Reshaping a minibinder around a loop leucine of a TNase-like protein

A leucine in a loop, bordered by strands that carry a valine, a threonine and an arginine, marked the site on this target, a TNase-like domain-containing protein from Alphaproteobacteria. The binder was a helical miniprotein of 90 residues. Every structure and outcome described here was computed, and none was measured.

Target sequence: MEGIPRIVDADTFVISLKTIRLHGVDAPEGDQLCRDRSSRSYRCGDMATRWLTEWIGDQPVRCEQRDMDRYGRVIGQCFVGEEDMNAALVYSGQAVAYRQYSGEYIAAENAARRARRGIWEGSFDMPWDWRRR

Starting binder sequence: MKELSPKERLEENVRKAGVDEEELRRDIKEFLESKGLEDIDYSFLESLSIAEAIEEAYVRLAALPDPRPELEFLEYLKKKYPATKEYVEQ

Predicted complex (target, then binder):
Amino acid sequence: MEGIPRIVDADTFVISLKTIRLHGVDAPEGDQLCRDRSSRSYRCGDMATRWLTEWIGDQPVRCEQRDMDRYGRVIGQCFVGEEDMNAALVYSGQAVAYRQYSGEYIAAENAARRARRGIWEGSFDMPWDWRRR
Amino acid sequence: MKELSPKERLEENVRKAGVDEEELRRDIKEFLESKGLEDIDYSFLESLSIAEAIEEAYVRLAALPDPRPELEFLEYLKKKYPATKEYVEQ
Repeated sequence: MEGIPRIVDADTFVISLKTIRLHGVDAPEGDQLCRDRSSRSYRCGDMATRWLTEWIGDQPVRCEQRDMDRYGRVIGQCFVGEEDMNAALVYSGQAVAYRQYSGEYIAAENAARRARRGIWEGSFDMPWDWRRR
Repeated sequence: MKELSPKERLEENVRKAGVDEEELRRDIKEFLESKGLEDIDYSFLESLSIAEAIEEAYVRLAALPDPRPELEFLEYLKKKYPATKEYVEQ
């Protein structure tokens, strides 16, 4: 499927009345707080969403369905042109690899962590741990 | 004869079925309120086409915590307004 997305958060958006969640990655929740290099608190979920919005710009997004969850959301690998959106989020440190679902983005995460990109600049709860609070 | 876009087909189907568009917009508003979206700005319901209003409502519902009621919304529309069926099942 392809179209101009309506962004819900950094790993979820809507195209043509279909809700799409990104395959194999997990972004910070919208209310999630992280700490930067100086241990100052910031809204890392909002930052990830803003990053993705700017990365897409005005371009259409094409998604390939990899699965469907029990709520009927498409779980997809998405692209802008030839650029893999799922990988770009992880490589930039705006999401983590969701290893339970896929190993595809582990290398991108390792690169982001070694370079201290995005949330790897400081400390944070994993998104799945944050959701349990 | 030109092929109608999905939005154009929806508008034609709504018109042919004699659907009261103001009532449909009110039902969308009431559905959003029933899901706890009482304090959002509903001006979009009056300024958008019916297709665009459905899409905006869908996006706002998709942003709610799990379980997310956007699919329930589409089922509600199909049942109460059969003229929307083709559009929401695209």

In the starting model, the binder's Ile54, Glu55 and Tyr58, from helix 4, and Tyr87, from helix 6, gathered around that leucine, the target's Leu17. Tyr58 also lay against the target's Val14 and Lys18, and hydrogen-bonded to the backbone of Leu17 and to Thr19, including its backbone. Nearby, the binder's Val59 touched the target's Arg6 and Val14, and its Glu56 formed a salt bridge with Arg6. From helix 5, Pro67 met the target's Tyr71 and Glu70 hydrogen-bonded to the target's Thr19.

Each candidate carried one or more substitutions in the binder and was compared with the reference, the best design up to that point, which at first was the starting sequence.

The first candidate, L74R+Y87H, ranked far lower than the reference. Leu74, in helix 5, had grazed the target's Leu17, whereas arginine found no lasting partner, and histidine at 87 only brushed the leucine that tyrosine had covered. The binder's Tyr58 also lost its backbone hydrogen bonds and its contact with the target's Val14. New contacts with the target's Arg6 and Arg73 did not compensate. Both substitutions made the surroundings of Leu17 more polar, a plausible cause, though their effects could not be separated.

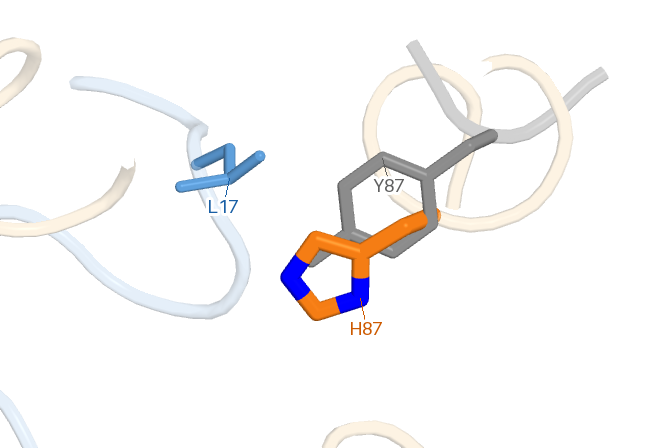
Y87H beside the target's Leu17, with the old side chain in gray, the new one in orange and target residues in blue. Each close-up shows one of several predicted models, with close polar atoms joined by dashes; the discussion ignores those that don't recur across predictions.

D66Y left the ranking essentially unchanged. The binder's Asp66, in a loop, had only skimmed the target's Arg73, and tyrosine made no persistent contact, while the binder's Glu55 slipped off the target's Leu17. A large aromatic ring seemed to add little where it had no surface to cover, and the reference was kept.

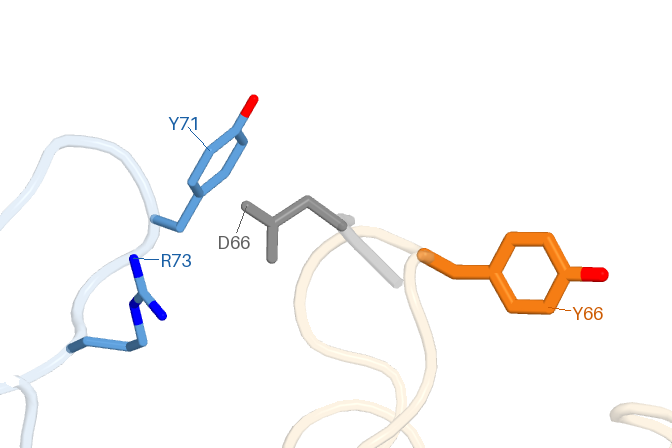
D66Y with the target's Tyr71 and Arg73.

Y58W+E70M+L71Q+Y87T was predicted to destabilize the complex considerably. Tryptophan at 58 still reached the target's Val14, Leu17 and Thr19, but gave up Lys18 and the backbone hydrogen bonds. Methionine at 70 could not replace glutamate's hydrogen bond to Thr19. Threonine at 87 still touched Leu17, and the binder's position 71 stayed at the fringe. The whole binder shifted, bringing its Pro6 and Lys7 against the target's Ser16 and Leu17 and pulling its Ile54 away. The bulkier tryptophan may have fitted poorly, but no single substitution could be blamed.

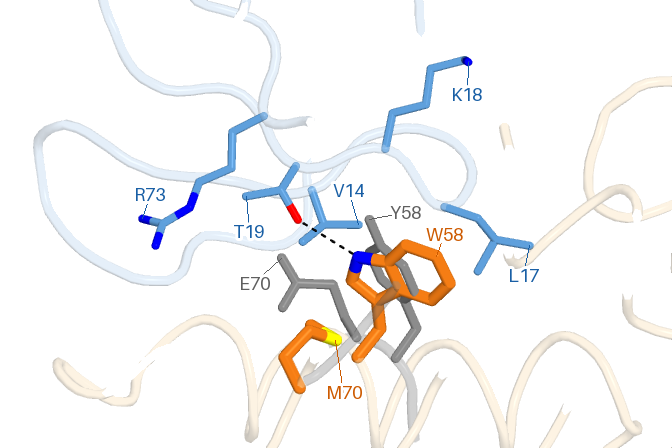
Y58W and E70M with the target's Val14, Leu17, Lys18, Thr19 and Arg73.

With D66N+R68K, the ranking hardly moved. Asparagine at 66 lost the faint contact with the target's Arg73. In helix 5, Arg68 had also just reached Arg73, and lysine settled more closely against both it and the target's Tyr71. That brought two positive charges together, which may have offset the added contact. Neither substitution was kept.

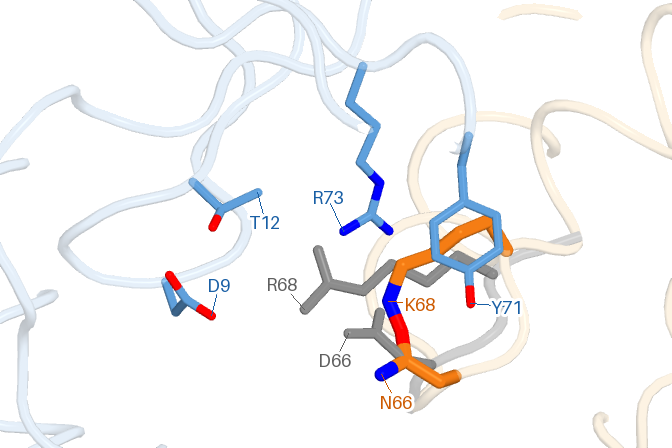
R68K and D66N with the target's Asp9, Thr12, Tyr71 and Arg73.

L71Q, on its own, ranked higher and became the reference. The binder's residue 71, in helix 5, made only glancing contact with the target's Tyr71, whether it was leucine or glutamine. The visible gain lay a turn away, where the binder's Pro67 now also touched the target's Arg73. A polar side chain may have suited this edge of the interface, but the contacts did not clearly explain the improvement.

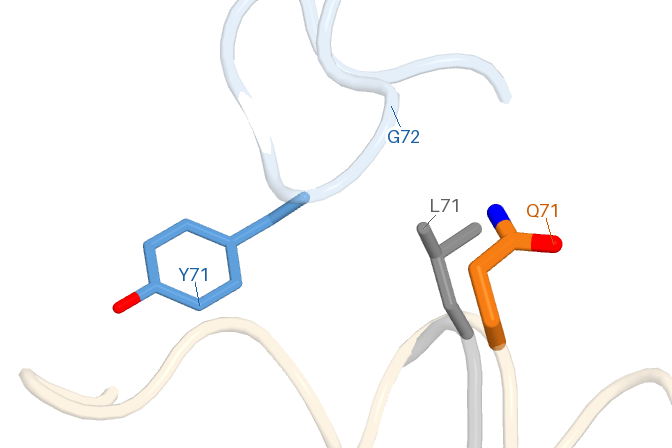
L71Q with the target's Tyr71 and Gly72.

E56D+A62G+A63V+P67S was expected to hurt badly, and the binder could no longer be placed reliably on the target. In the reference, Glu56 paired with the target's Arg6, Ala62 and Ala63 sat lightly by the target's Val8, and Pro67 lay against the target's Tyr71 and Arg73. Aspartate has a shorter reach than glutamate, glycine and valine both favor helices less than alanine does, and serine lacks proline's rigid ring. Any of these could have contributed.

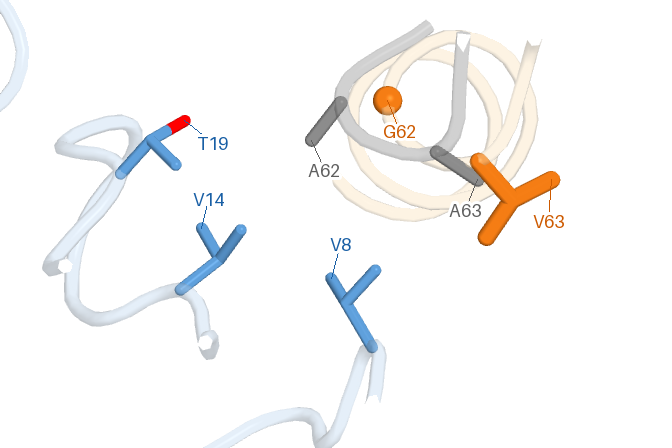
A62G and A63V with the target's Val8, Val14 and Thr19.

Y58I+V59I also ranked much lower, with no dependable binding arrangement to inspect. Tyr58 had combined a broad contact across the target's Val14, Leu17 and Lys18 with hydrogen bonds to Leu17 and Thr19. Isoleucine is hydrophobic but has neither the flat ring nor the hydroxyl. That loss seemed more serious than the small enlargement of Val59 beside the target's Arg6 and Val14, although the pair was only tried together.

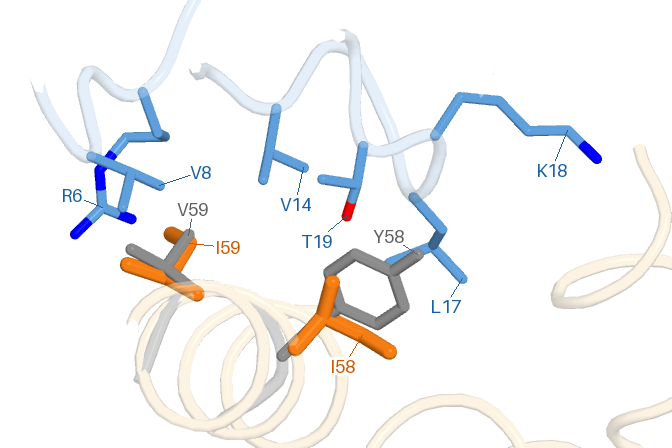
Y58I and V59I with the target's Arg6, Val8, Val14, Leu17, Lys18 and Thr19.

The single substitution Y58M was predicted to destabilize the complex. Methionine held on to the target's Leu17, but the contacts with Val14 and Lys18 disappeared along with the hydrogen bonds. A flexible nonpolar chain apparently did only part of the tyrosine's job.

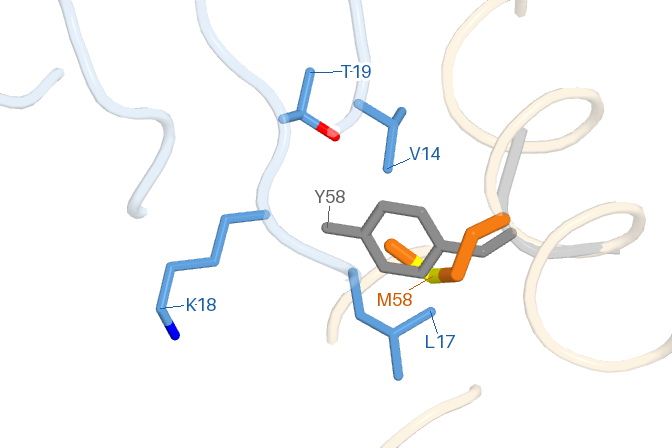
Y58M with the target's Val14, Leu17, Lys18 and Thr19.

E55K fell far below the reference in the ranking. Glu55 had rested against the target's Leu17, while lysine made only fleeting contact with that residue and with the target's Arg6. Reversing the charge near an arginine probably added repulsion to the loss of packing. A residue's charge can matter even when its main contact is nonpolar.

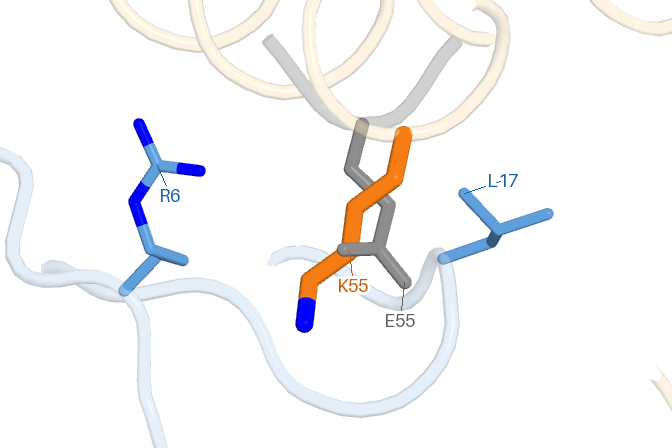
E55K with the target's Arg6 and Leu17.

A63V+P67N was expected to hurt a great deal. Valine at 63 made firmer contact with the target's Val8 than alanine had, but asparagine at 67 lost the target's Arg73 and scarcely reached its Tyr71. The binder's Arg68 gained a hydrogen bond to the backbone of that tyrosine, while the binder's Val88 left the target's Leu17. The new contacts did not make up for the losses, perhaps because proline's fit was gone or because branched valine strained helix 4.

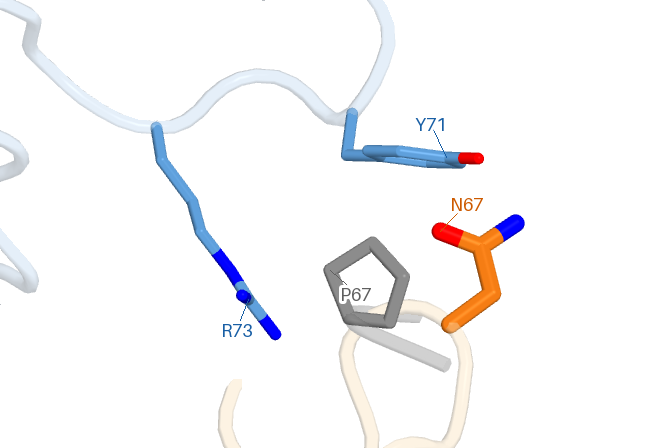
P67N with the target's Tyr71 and Arg73.

P67E, made alone, ranked lower. Glutamate might have paired with the target's Arg73, but it formed no stable contact, and proline's contacts with Tyr71 and Arg73 were lost. The binder's Arg68 now touched Arg73 and hydrogen-bonded to the backbone of the target's Tyr71 and Gly72, without rescuing the candidate. This suggested that proline itself mattered, through its compact nonpolar ring or its ability to shape the start of helix 5.

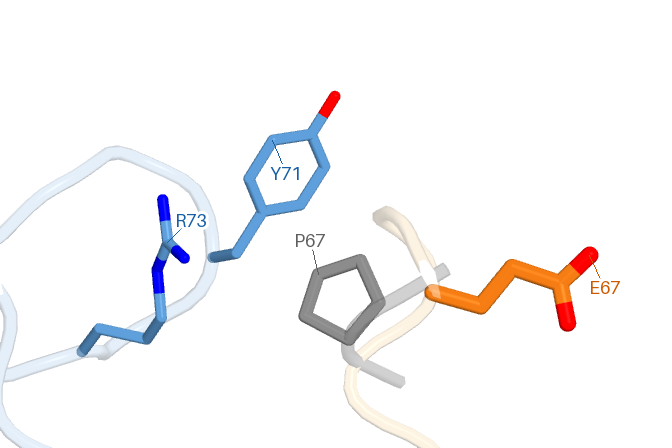
P67E with the target's Tyr71 and Arg73.

For Y58R+A62V, the prediction was severe destabilization, and the position of the binder became uncertain. Arginine put a flexible, positively charged chain where tyrosine had lain across the target's Val14, Leu17 and Lys18. Valine added bulk where Ala62 had lightly touched the target's Val8, Val14 and Thr19. Misplaced charge and crowding were both possible causes.

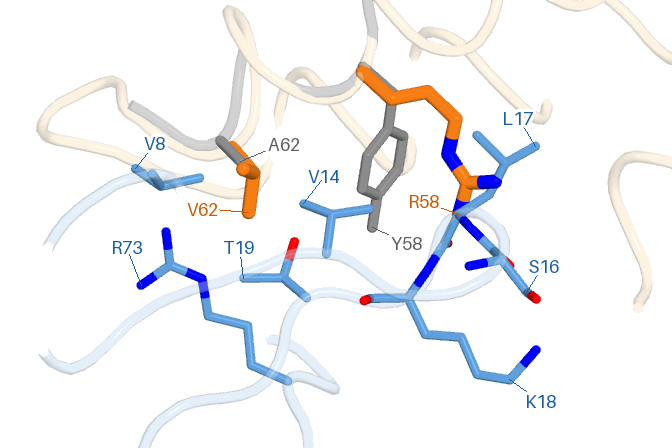
Y58R and A62V, laid onto the earlier design's pose, with the target's Val8, Val14, Ser16, Leu17, Lys18, Thr19 and Arg73.

Y58N ranked far lower too, and this one substitution was enough to leave the binder without a trustworthy placement. Asparagine can form hydrogen bonds, but it is short and polar, and probably could neither cover the target's Val14 and Leu17 nor reach Thr19 as tyrosine had. Together with methionine, it suggested that position 58 needed nonpolar surface and hydrogen bonding in the same side chain.

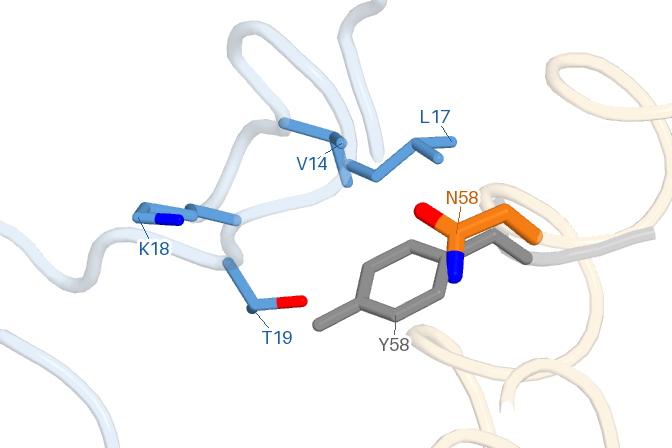
Y58N with the target's Val14, Leu17, Lys18 and Thr19.

V59Y+R68D was predicted to stabilize the complex, and it joined L71Q in a new reference. Tyrosine at 59 kept valine's contacts with the target's Arg6 and Val14, extended to Ile7 and hydrogen-bonded to the Ile7 backbone. The binder's Glu55 gained packing and a hydrogen bond with the target's Ser16, while its Pro67 lost the target's Arg73. Aspartate at 68 touched the target's Tyr71, as arginine had by then. The contacts pointed to tyrosine, whose length lets a hydroxyl reach backbone that valine cannot, but the two substitutions were not separated.

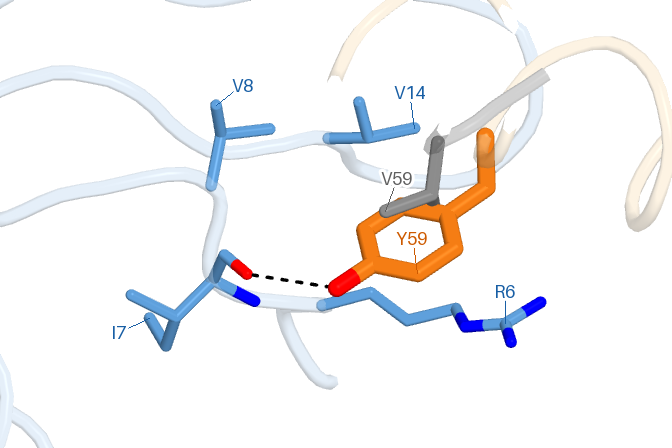
V59Y with the target's Arg6, Ile7, Val8 and Val14.

A62G+Q71I ranked well below this reference, by a large margin. Removing alanine's methyl group ended the light contacts with the target's Val14 and Thr19, leaving only Val8. Isoleucine at 71 still grazed the target's Tyr71 but not Gly72, and the binder's Glu70 lost its hydrogen bond to Thr19. These changes were small for so large a drop. Glycine may have loosened helix 4, or a hydrophobic residue may have been less suitable at 71, in keeping with the earlier gain from L71Q.

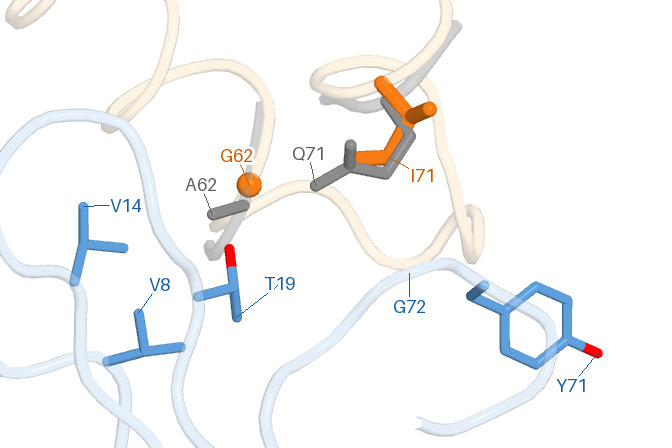
A62G and Q71I with the target's Val8, Val14, Thr19, Tyr71 and Gly72.

E22K was expected neither to help nor to hurt, and was not kept. The binder's position 22, in helix 2, lay away from the target with either side chain. Unlike the charge reversal at 55, this one had no target residue nearby to act on.

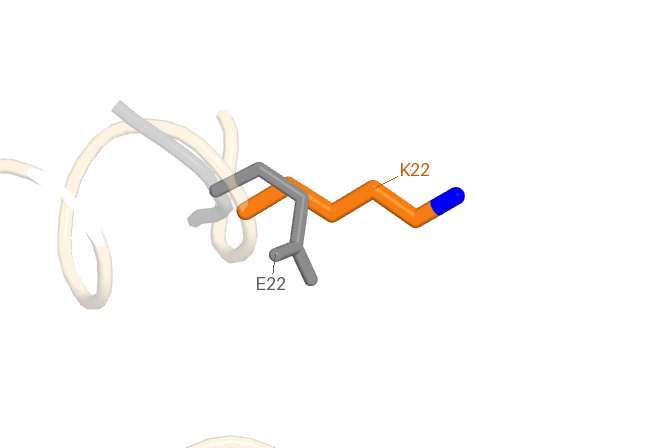
E22K, with no target residue close enough to be drawn.

K2R+A63S+D68R+E70A ranked higher and replaced the reference. The binder's position 2, in a loop, stayed clear of the target, and serine at 63 brushed the target's Val8 much as alanine had. The restored Arg68 touched the target's Tyr71, as aspartate had. Alanine at 70 gave up the hydrogen bond to the target's Thr19, so that bond was dispensable in this setting. The contacts did not account for the gain, and no one substitution could take the credit.

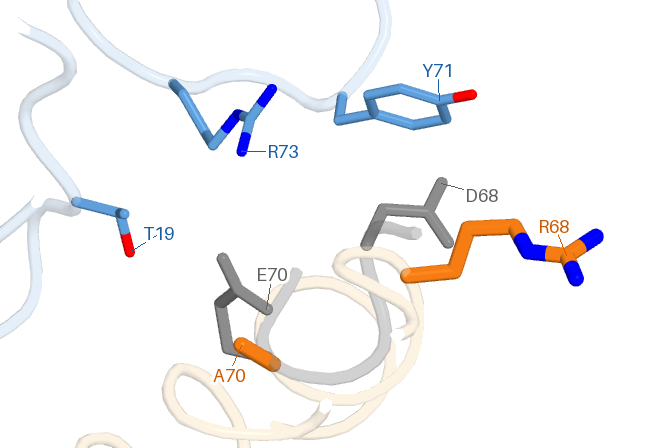
D68R and E70A with the target's Thr19, Tyr71 and Arg73.

That candidate was the best overall and ranked far higher than the start. It carried K2R+V59Y+A63S+E70A+L71Q, with position 68 back at its original arginine. Its interface was predicted with confidence, and included the binder's Leu74 against the target's Leu17 and a backbone hydrogen bond between the binder's Gln90 and the target's Lys18.

Final binder sequence: MRELSPKERLEENVRKAGVDEEELRRDIKEFLESKGLEDIDYSFLESLSIAEAIEEAYYRLASLPDPRPAQEFLEYLKKKYPATKEYVEQ

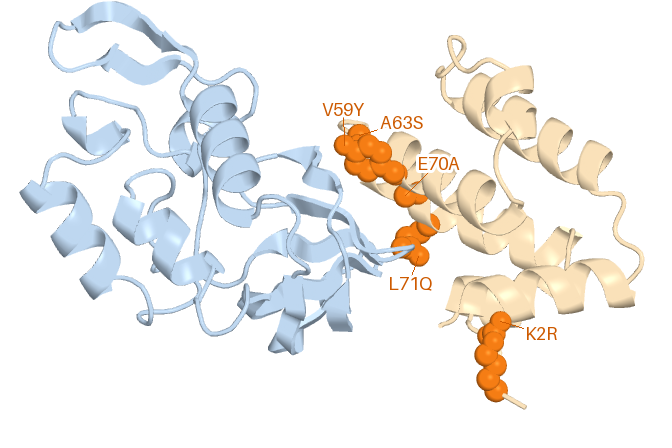
The whole final complex, with the target in pale blue, the binder in pale orange and the side chains that differ from the start as orange spheres.

For this target, the predictions favored a binder that surrounded Leu17 with largely nonpolar surface, supplied by Ile54, Tyr58, Leu74, Tyr87 and the carbon chain of Glu55. Tyrosine at 58 was central, covering the target's Val14, Leu17 and Lys18 while hydrogen-bonding to Leu17 and Thr19, and every candidate that replaced it ranked lower. A second tyrosine at 59 appeared to suit the strand carrying the target's Arg6 and Ile7. Glutamates at 55 and 56 complemented the target's Ser16 and Arg6. Toward the target's Tyr71, the predictions favored proline at 67 and glutamine at 71, while 66, 68 and 70 looked more tolerant. They argued against lysine at 55, against removing Pro67 and, less certainly because these changes came in combinations, against glycine or valine at 62, valine at 63 and more polar residues at 74 and 87.